# Minibinder side chains at an acylphosphatase interface

The target is a bacterial acylphosphatase.

Target sequence: MAQQRILVSGRVQGVGYRDWVVRTAQRGGLTGWVRNLRDGRVEILAAGEDTALGLFVEACREGPPMARVEHVDSEAVPEDKAHKGFTKRFTA

Starting binder: EEEEEEEGGSKSDRRRRAIRKFMPLIVLLVEVAKRFLRRVRRGGGPTEEDRARARTIRKLALQMLKEMEEEIEELEEEE

Structure prediction before any mutation:
């Protein structure tokens, strides 16, 4: 099990990106959350098996068809708590 | 969510769980690869960054296959 914090830049808000993230993460068996940031980025915390997480990160570089992803920054973070499911969170 | 984690009391249940686990990952891998290649072609050819990303995608594909082999071995051990 691994956990990554993912920051996505580009035209990624208001284009169905978060809903797409939830569906994609659930399909991959990942837990965690996604939220919009006030600066226009999308922030994701995702935990799961290494291969599923890696594919998920690569999928985030593409996003849904209407998104225009410019940059994805992903870094491993410590597993400091269990997440239940995969959900959307309020904008921060 | 927990429904896909149901305990398998039979080989059929464990096999069905494996298929549900890996089929979506295979579909996602193909989608990622197709869109990646389209972007590389649109950008006029592979950059150093494109080559690194291609290696990452290759590594993930090989890892997925390895995990599938391990799942098969676990099923055989439980005979």
């Amino acid at each position: 099990m691994a956990q990554q914090r993912i920051l996505v830049s580009g035209r990624v808000q208001g284009v169905g990106y978060r809903d797409w993230v939830v569906r994609t993460a659930q399909r991959g068996g990942l837990t965690g959350w996604v939220r919009n940031l006030r600066d226009g980025r999308v922030e994701i915390l995702a935990a799961g098996e290494d291969t599923a997480l890696g594919l998920f990160v690569e999928a985030c570089r593409e996003g849904p068809p209407m998104a225009r992803v410019e940059h994805v920054d992903s870094e491993a973070v410590p597993e400091d708590k269990a997440h239940k499911g995969f959900t959307k969170r309020f904008t921060a | 969510e927990e429904e896909e984690e149901e305990e398998g009391g039979s080989k059929s249940d464990r096999r069905r769980r494996a298929i549900r686990k890996f089929m979506p990952l295979i579909v996602l891998l193909v989608e990622v690869a197709k869109r990646f290649l389209r972007r590389v072609r649109r950008g006029g050819g592979p950059t150093e960054e494109d080559r690194a990303r291609a290696r990452t995608i290759r590594k993930l594909a090989l890892q997925m296959l390895k995990e599938m082999e391990e799942e098969i071995e676990e099923l055989e051990e439980e005979e």

All structures and binding effects here are computed rather than measured, so they may be mistaken.

## Around target Leu55 and Glu58

The first mutant changes leucine 29 to isoleucine, leucine 60 to methionine and glutamate 67 to valine. My guess from the predictions is that this greatly weakens binding. In the starting baseline, both leucines rest against target Leu55, and binder Glu67 hydrogen-bonds to target Thr51. The mutant finds no reliable binding position, so I can't single out a culprit.

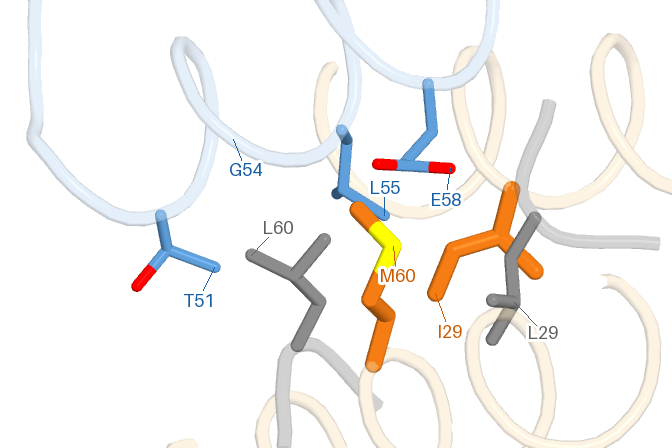
The changes at binder positions 29 and 60 near target Gly54 and Leu55, with old side chains gray, new ones orange and target residues blue. In every panel, a dashed line is a polar contact in that particular model; the discussion ignores those that don't recur across predictions.

For arginine 53 to lysine, the computed result is much weaker binding. On the binder's second helix, Arg53 forms salt bridges with target Glu58 and Glu62 and hydrogen-bonds to the Glu58 backbone. Lysine keeps the charge, yet no convincing complex emerges. The network probably needs arginine's reach and broad guanidinium group.

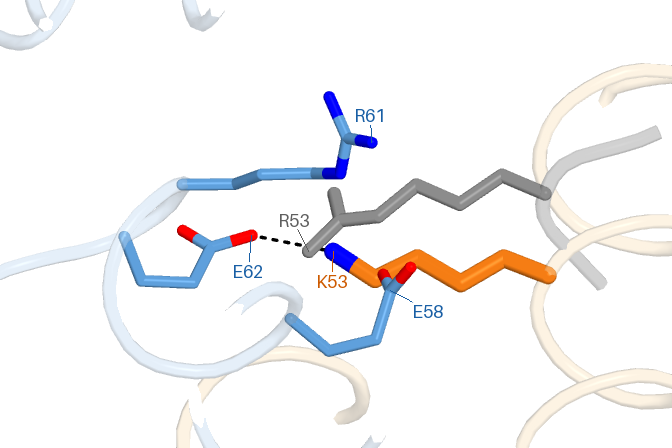
Arginine 53 to lysine, beside target Glu58, Arg61 and Glu62.

There is reason to expect that combining leucine 25 to phenylalanine, phenylalanine 36 to tyrosine and isoleucine 57 to valine makes binding far weaker. Of these, only Leu25 has substantial contact, against target Ala52 and Leu55. A ring might crowd that spot, but the mutant's placement is too uncertain to tell.

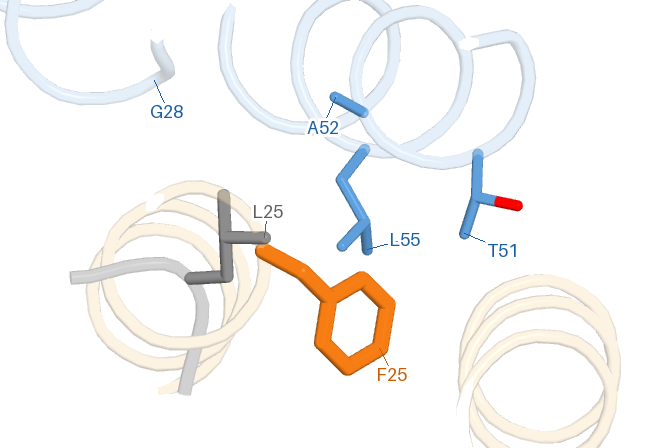
Leucine 25 to phenylalanine, near target Ala52 and Leu55.

Leucine 60 to glutamine yields a much looser binder in the model, with no dependable docking. Leu60 lies over target Gly54 and Leu55. Glycine leaves room for a side chain to approach closely, and a polar amide is presumably a poor replacement on that nonpolar patch.

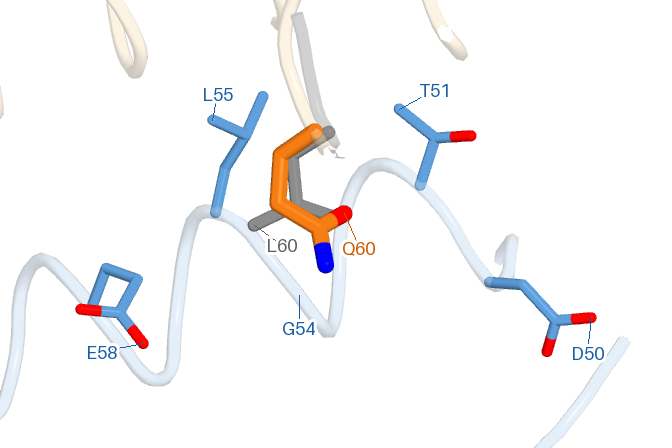
Leucine 60 to glutamine, over target Gly54 and Leu55.

## Target Thr51 and its surroundings

Once methionine 64 is changed to leucine, the predicted interaction strengthens. Methionine only grazes target Thr51, whereas leucine packs against it, perhaps because its branched, less flexible side chain sits better against the threonine methyl. This mutant becomes the baseline.

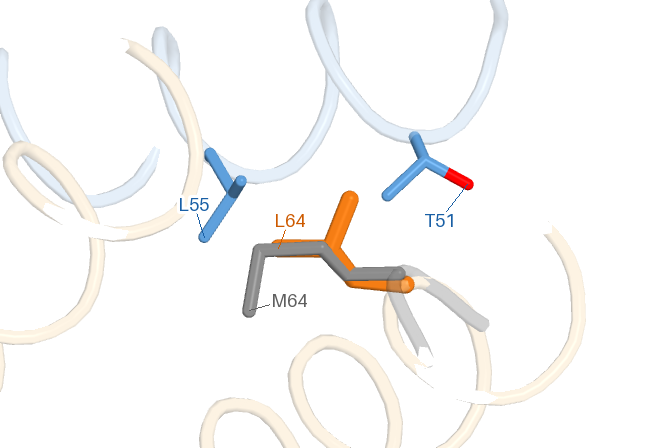
Methionine 64 to leucine, with target Thr51 and Leu55.

Following proline 24 to asparagine, leucine 25 to lysine and arginine 35 to valine, the binder is predicted to bind more weakly. Asn24 reaches target Gly28, and Lys25 gains a salt bridge with target Glu49 but gives up leucine's contacts with target Gly28 and Leu55. Val35 drops the hydrogen bond to the target's Gly63 backbone, and binder Leu64 leaves target Thr51. The new charge pair apparently doesn't cover the losses.

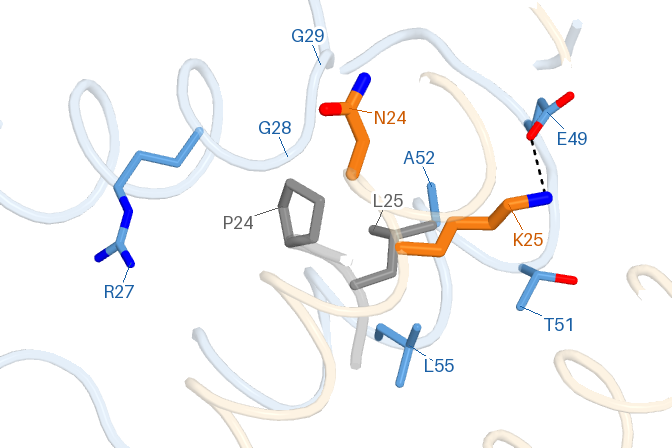
Leucine 25 to lysine and proline 24 to asparagine, near target Gly28, Glu49 and Leu55.

For valine 32 to alanine, glutamate 49 to tyrosine and leucine 64 to alanine, my model-based guess is far weaker binding. Ala32 keeps target Ala59 but loses Glu58, Ala64 hardly reaches target Thr51, and the tyrosine just brushes target Arg61. The shortened side chains plausibly leave gaps, despite new contacts along the binder's first helix.

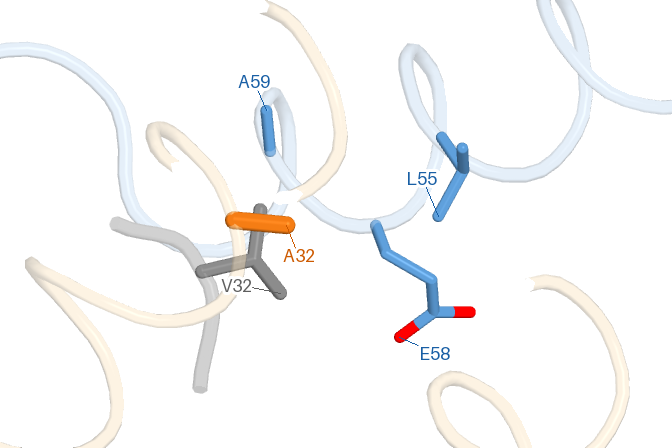
Valine 32 to alanine, facing target Glu58 and Ala59.

Computed for leucine 60 to methionine, now on its own: much weaker binding. Methionine still covers target Gly54 and Leu55 and even adds Glu58. However, binder Arg53 loses its backbone hydrogen bond and Leu64 loses target Thr51. Taken with the glutamine result, this suggests that leucine's shape matters as well as its hydrophobicity.

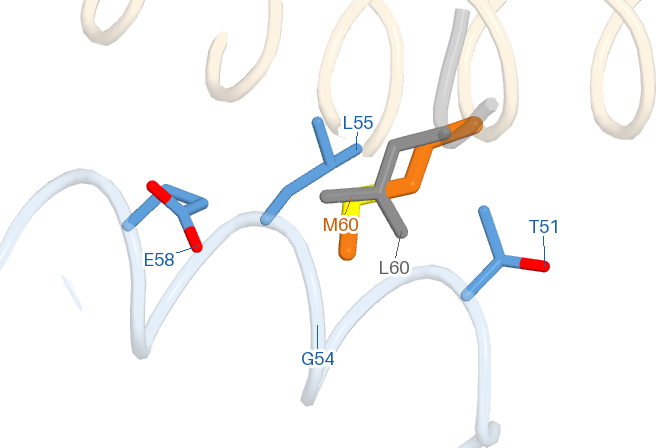
Leucine 60 to methionine, against target Gly54, Leu55 and Glu58.

## Around target Glu62

Proline 24 to aspartate, glutamate 31 to glutamine and arginine 35 to tryptophan together can be expected to make binding far weaker. Gln31 lacks the glutamate's salt bridge to target Arg27, and Trp35 makes no lasting contact where arginine met target Glu62 and Gly63. The binder shifts, bringing Asp24 against target Leu55 and pulling binder Leu29 off it. Trading leucine for a carboxylate there is probably unfavorable.

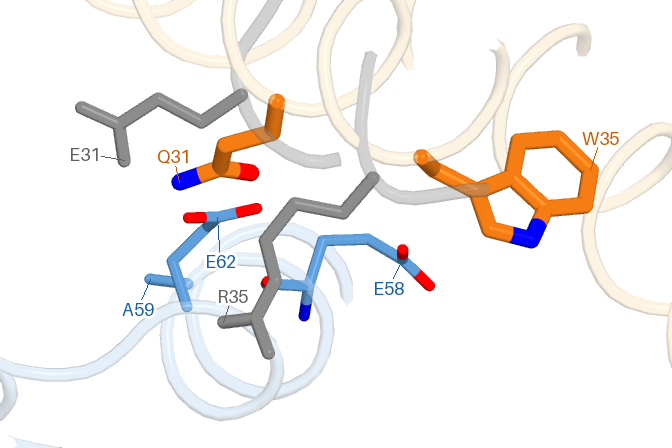
Arginine 35 to tryptophan and glutamate 31 to glutamine near target Glu58, Ala59 and Glu62, with the old binder overlaid on the new pose.

Arginine 35 to lysine gives a binder that is modelled as roughly equivalent to the baseline. Lysine still leans on target Glu62 but drops the hydrogen bond to Gly63, so that bond seems dispensable when a long, positive side chain remains. The baseline keeps arginine.

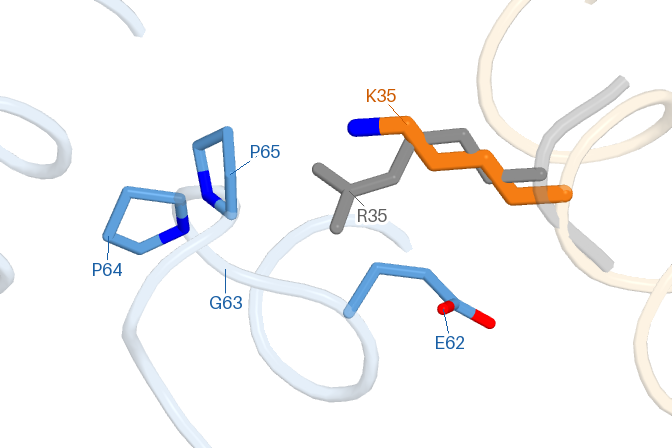
Arginine 35 to lysine, beside target Glu62 and Gly63.

Once valine 27 to threonine, arginine 53 to glutamate and glutamine 63 to tyrosine are introduced, the predicted interaction weakens sharply, and no trustworthy pose remains. Binder Val27 and Gln63 only skim the target in the baseline. I suspect Glu53, which would face target Glu58 and Glu62 with a repelling charge, though this mutant doesn't isolate it.

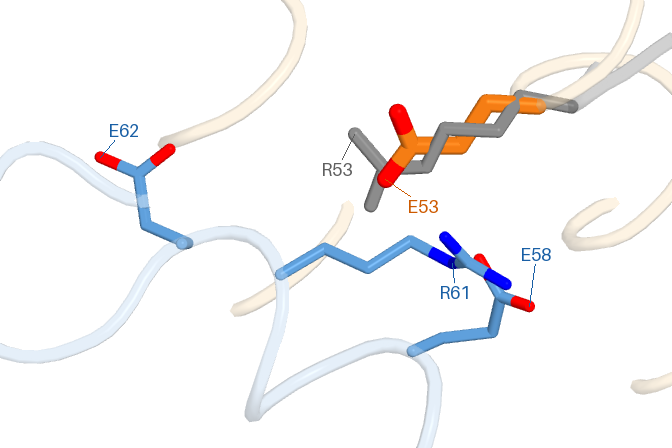
Arginine 53 to glutamate, near target Glu58, Arg61 and Glu62.

## Target Ala59 and the interface edges

Following proline 24 to asparagine, valine 32 to threonine and lysine 34 to arginine, the binder is predicted to bind more strongly. Asn24 packs against target Arg27, which proline scarcely reaches. Thr32, similar to valine in shape, keeps target Glu58 and Ala59, while position 34 has no stable contact either way. Removing a helical proline may help, but Asn24 also appears in an earlier, weaker mutant, and no single change can take the credit. All three enter the baseline.

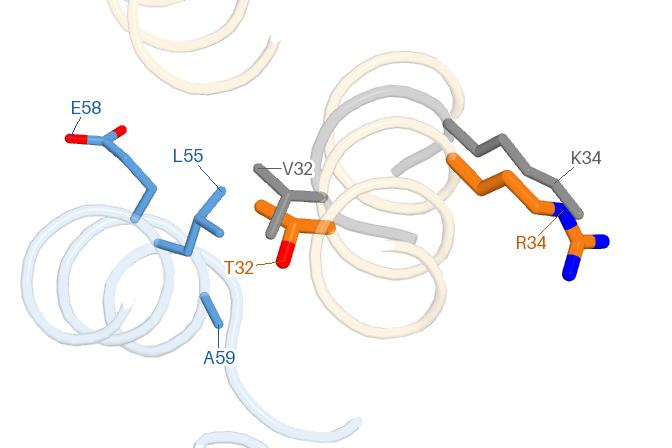
Valine 32 to threonine and lysine 34 to arginine, with target Leu55, Glu58 and Ala59.

My guess from the modelling is that methionine 23 to arginine, leucine 64 to alanine and methionine 68 to histidine greatly weaken binding. Positions 23 and 68 have no regular partner before or after. Ala64 again all but loses target Thr51, and binder Arg35 loses its backbone hydrogen bond. This fits a need for bulk at 64, although the other changes could affect the binder's fold.

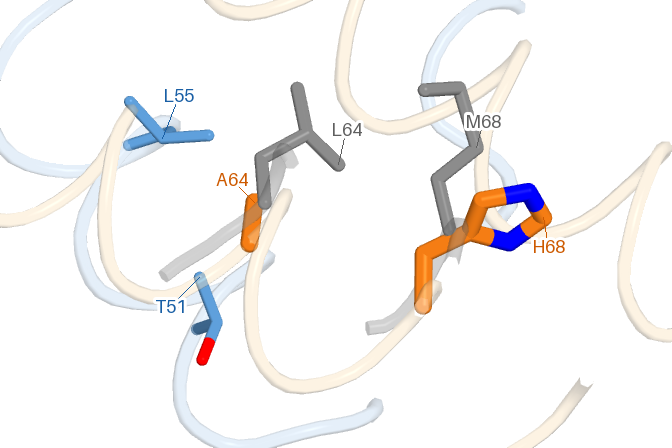
Leucine 64 to alanine and methionine 68 to histidine, with target Thr51 and Leu55.

The calculation for glutamate 4 to aspartate, threonine 32 to alanine and lysine 59 to arginine gives much weaker binding. Only position 32 steadily touches the target, and alanine there loses target Ala59 and nearly loses Glu58. Binder Arg53's backbone hydrogen bond and Leu64's packing also disappear, so a gap at 32 may unsettle the second helix.

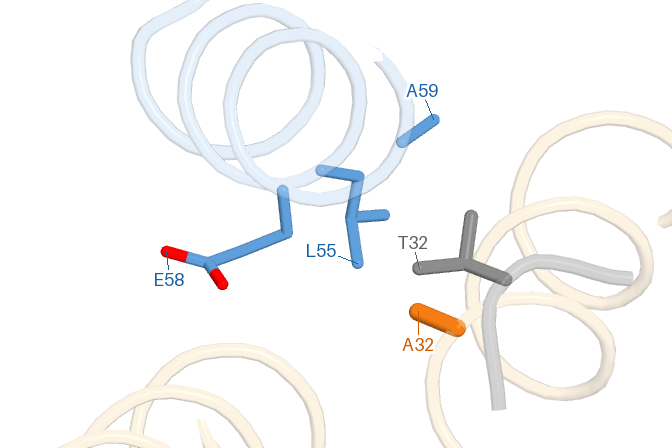
Threonine 32 to alanine, opposite target Glu58 and Ala59.

I expect lysine 21 to glutamate, leucine 28 to proline and arginine 35 to serine to make binding far weaker. Glu21 forfeits a salt bridge with target Glu49. Pro28 loses target Leu55 and may distort the binder's first helix. Ser35 hydrogen-bonds to target Glu62 instead of Gly63, which seemingly can't compensate.

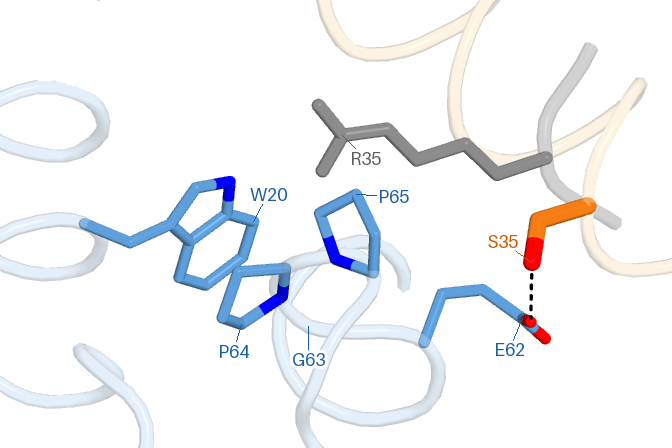
Arginine 35 to serine, near target Glu62 and Gly63.

Valine 27 to alanine, threonine 32 to alanine and glutamate 49 to tyrosine yield a much looser binder in the prediction. Both alanines keep their predecessors' partners (target Arg27 for position 27, Glu58 and Ala59 for 32), and Tyr49 merely grazes target Arg61, so these contacts explain little. Elsewhere, binder Leu25 slips off target Gly28 and Leu55, and Arg35 loses its backbone hydrogen bond, hinting at a subtly different fit.

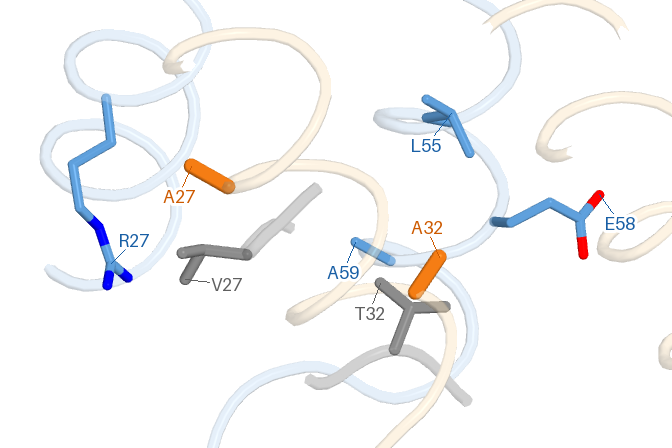
Threonine 32 and valine 27 to alanine, with target Arg27, Glu58 and Ala59.

## What this surface wants

The best design overall carries Asn24, Thr32, Arg34 and Leu64. It is predicted to bind far better than the start, with a confidently modelled interface.

Final binder: EEEEEEEGGSKSDRRRRAIRKFMNLIVLLVETARRFLRRVRRGGGPTEEDRARARTIRKLALQLLKEMEEEIEELEEEE

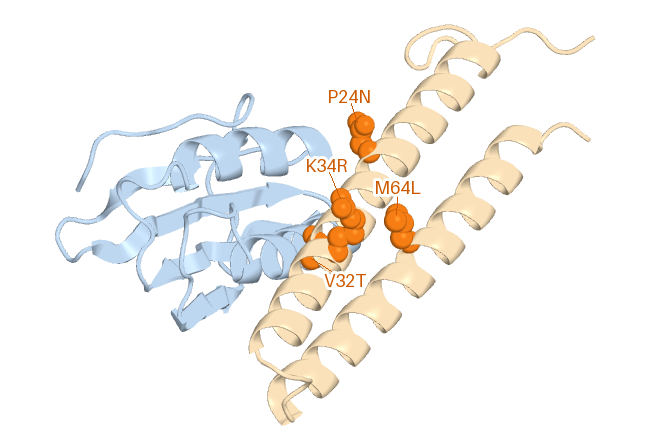
The final complex, with the target pale blue, the binder pale orange and side chains that differ from the start as orange spheres.

The predictions favor binder leucines at 25, 28, 29 and 60 around target Leu55, plus Leu64 against target Thr51. The evidence is clearest for 60 and 64, where single changes rank leucine above methionine. Position 32 seems to suit a small branched side chain, threonine or valine, against target Glu58 and Ala59.

Around this core, the predictions favor complementary charges. Binder Arg53 bridges target Glu58 and Glu62, and lysine is no substitute, whereas position 35 accepts either. Binder Arg39, Lys21 and Glu31 pair with target Glu62, Glu49 and Arg27 respectively, though none is tested alone.

They argue against glutamine at 60 and, less cleanly because other changes come along, against alanine at 32 or 64, proline at 28 and charge reversal at 21 or 53.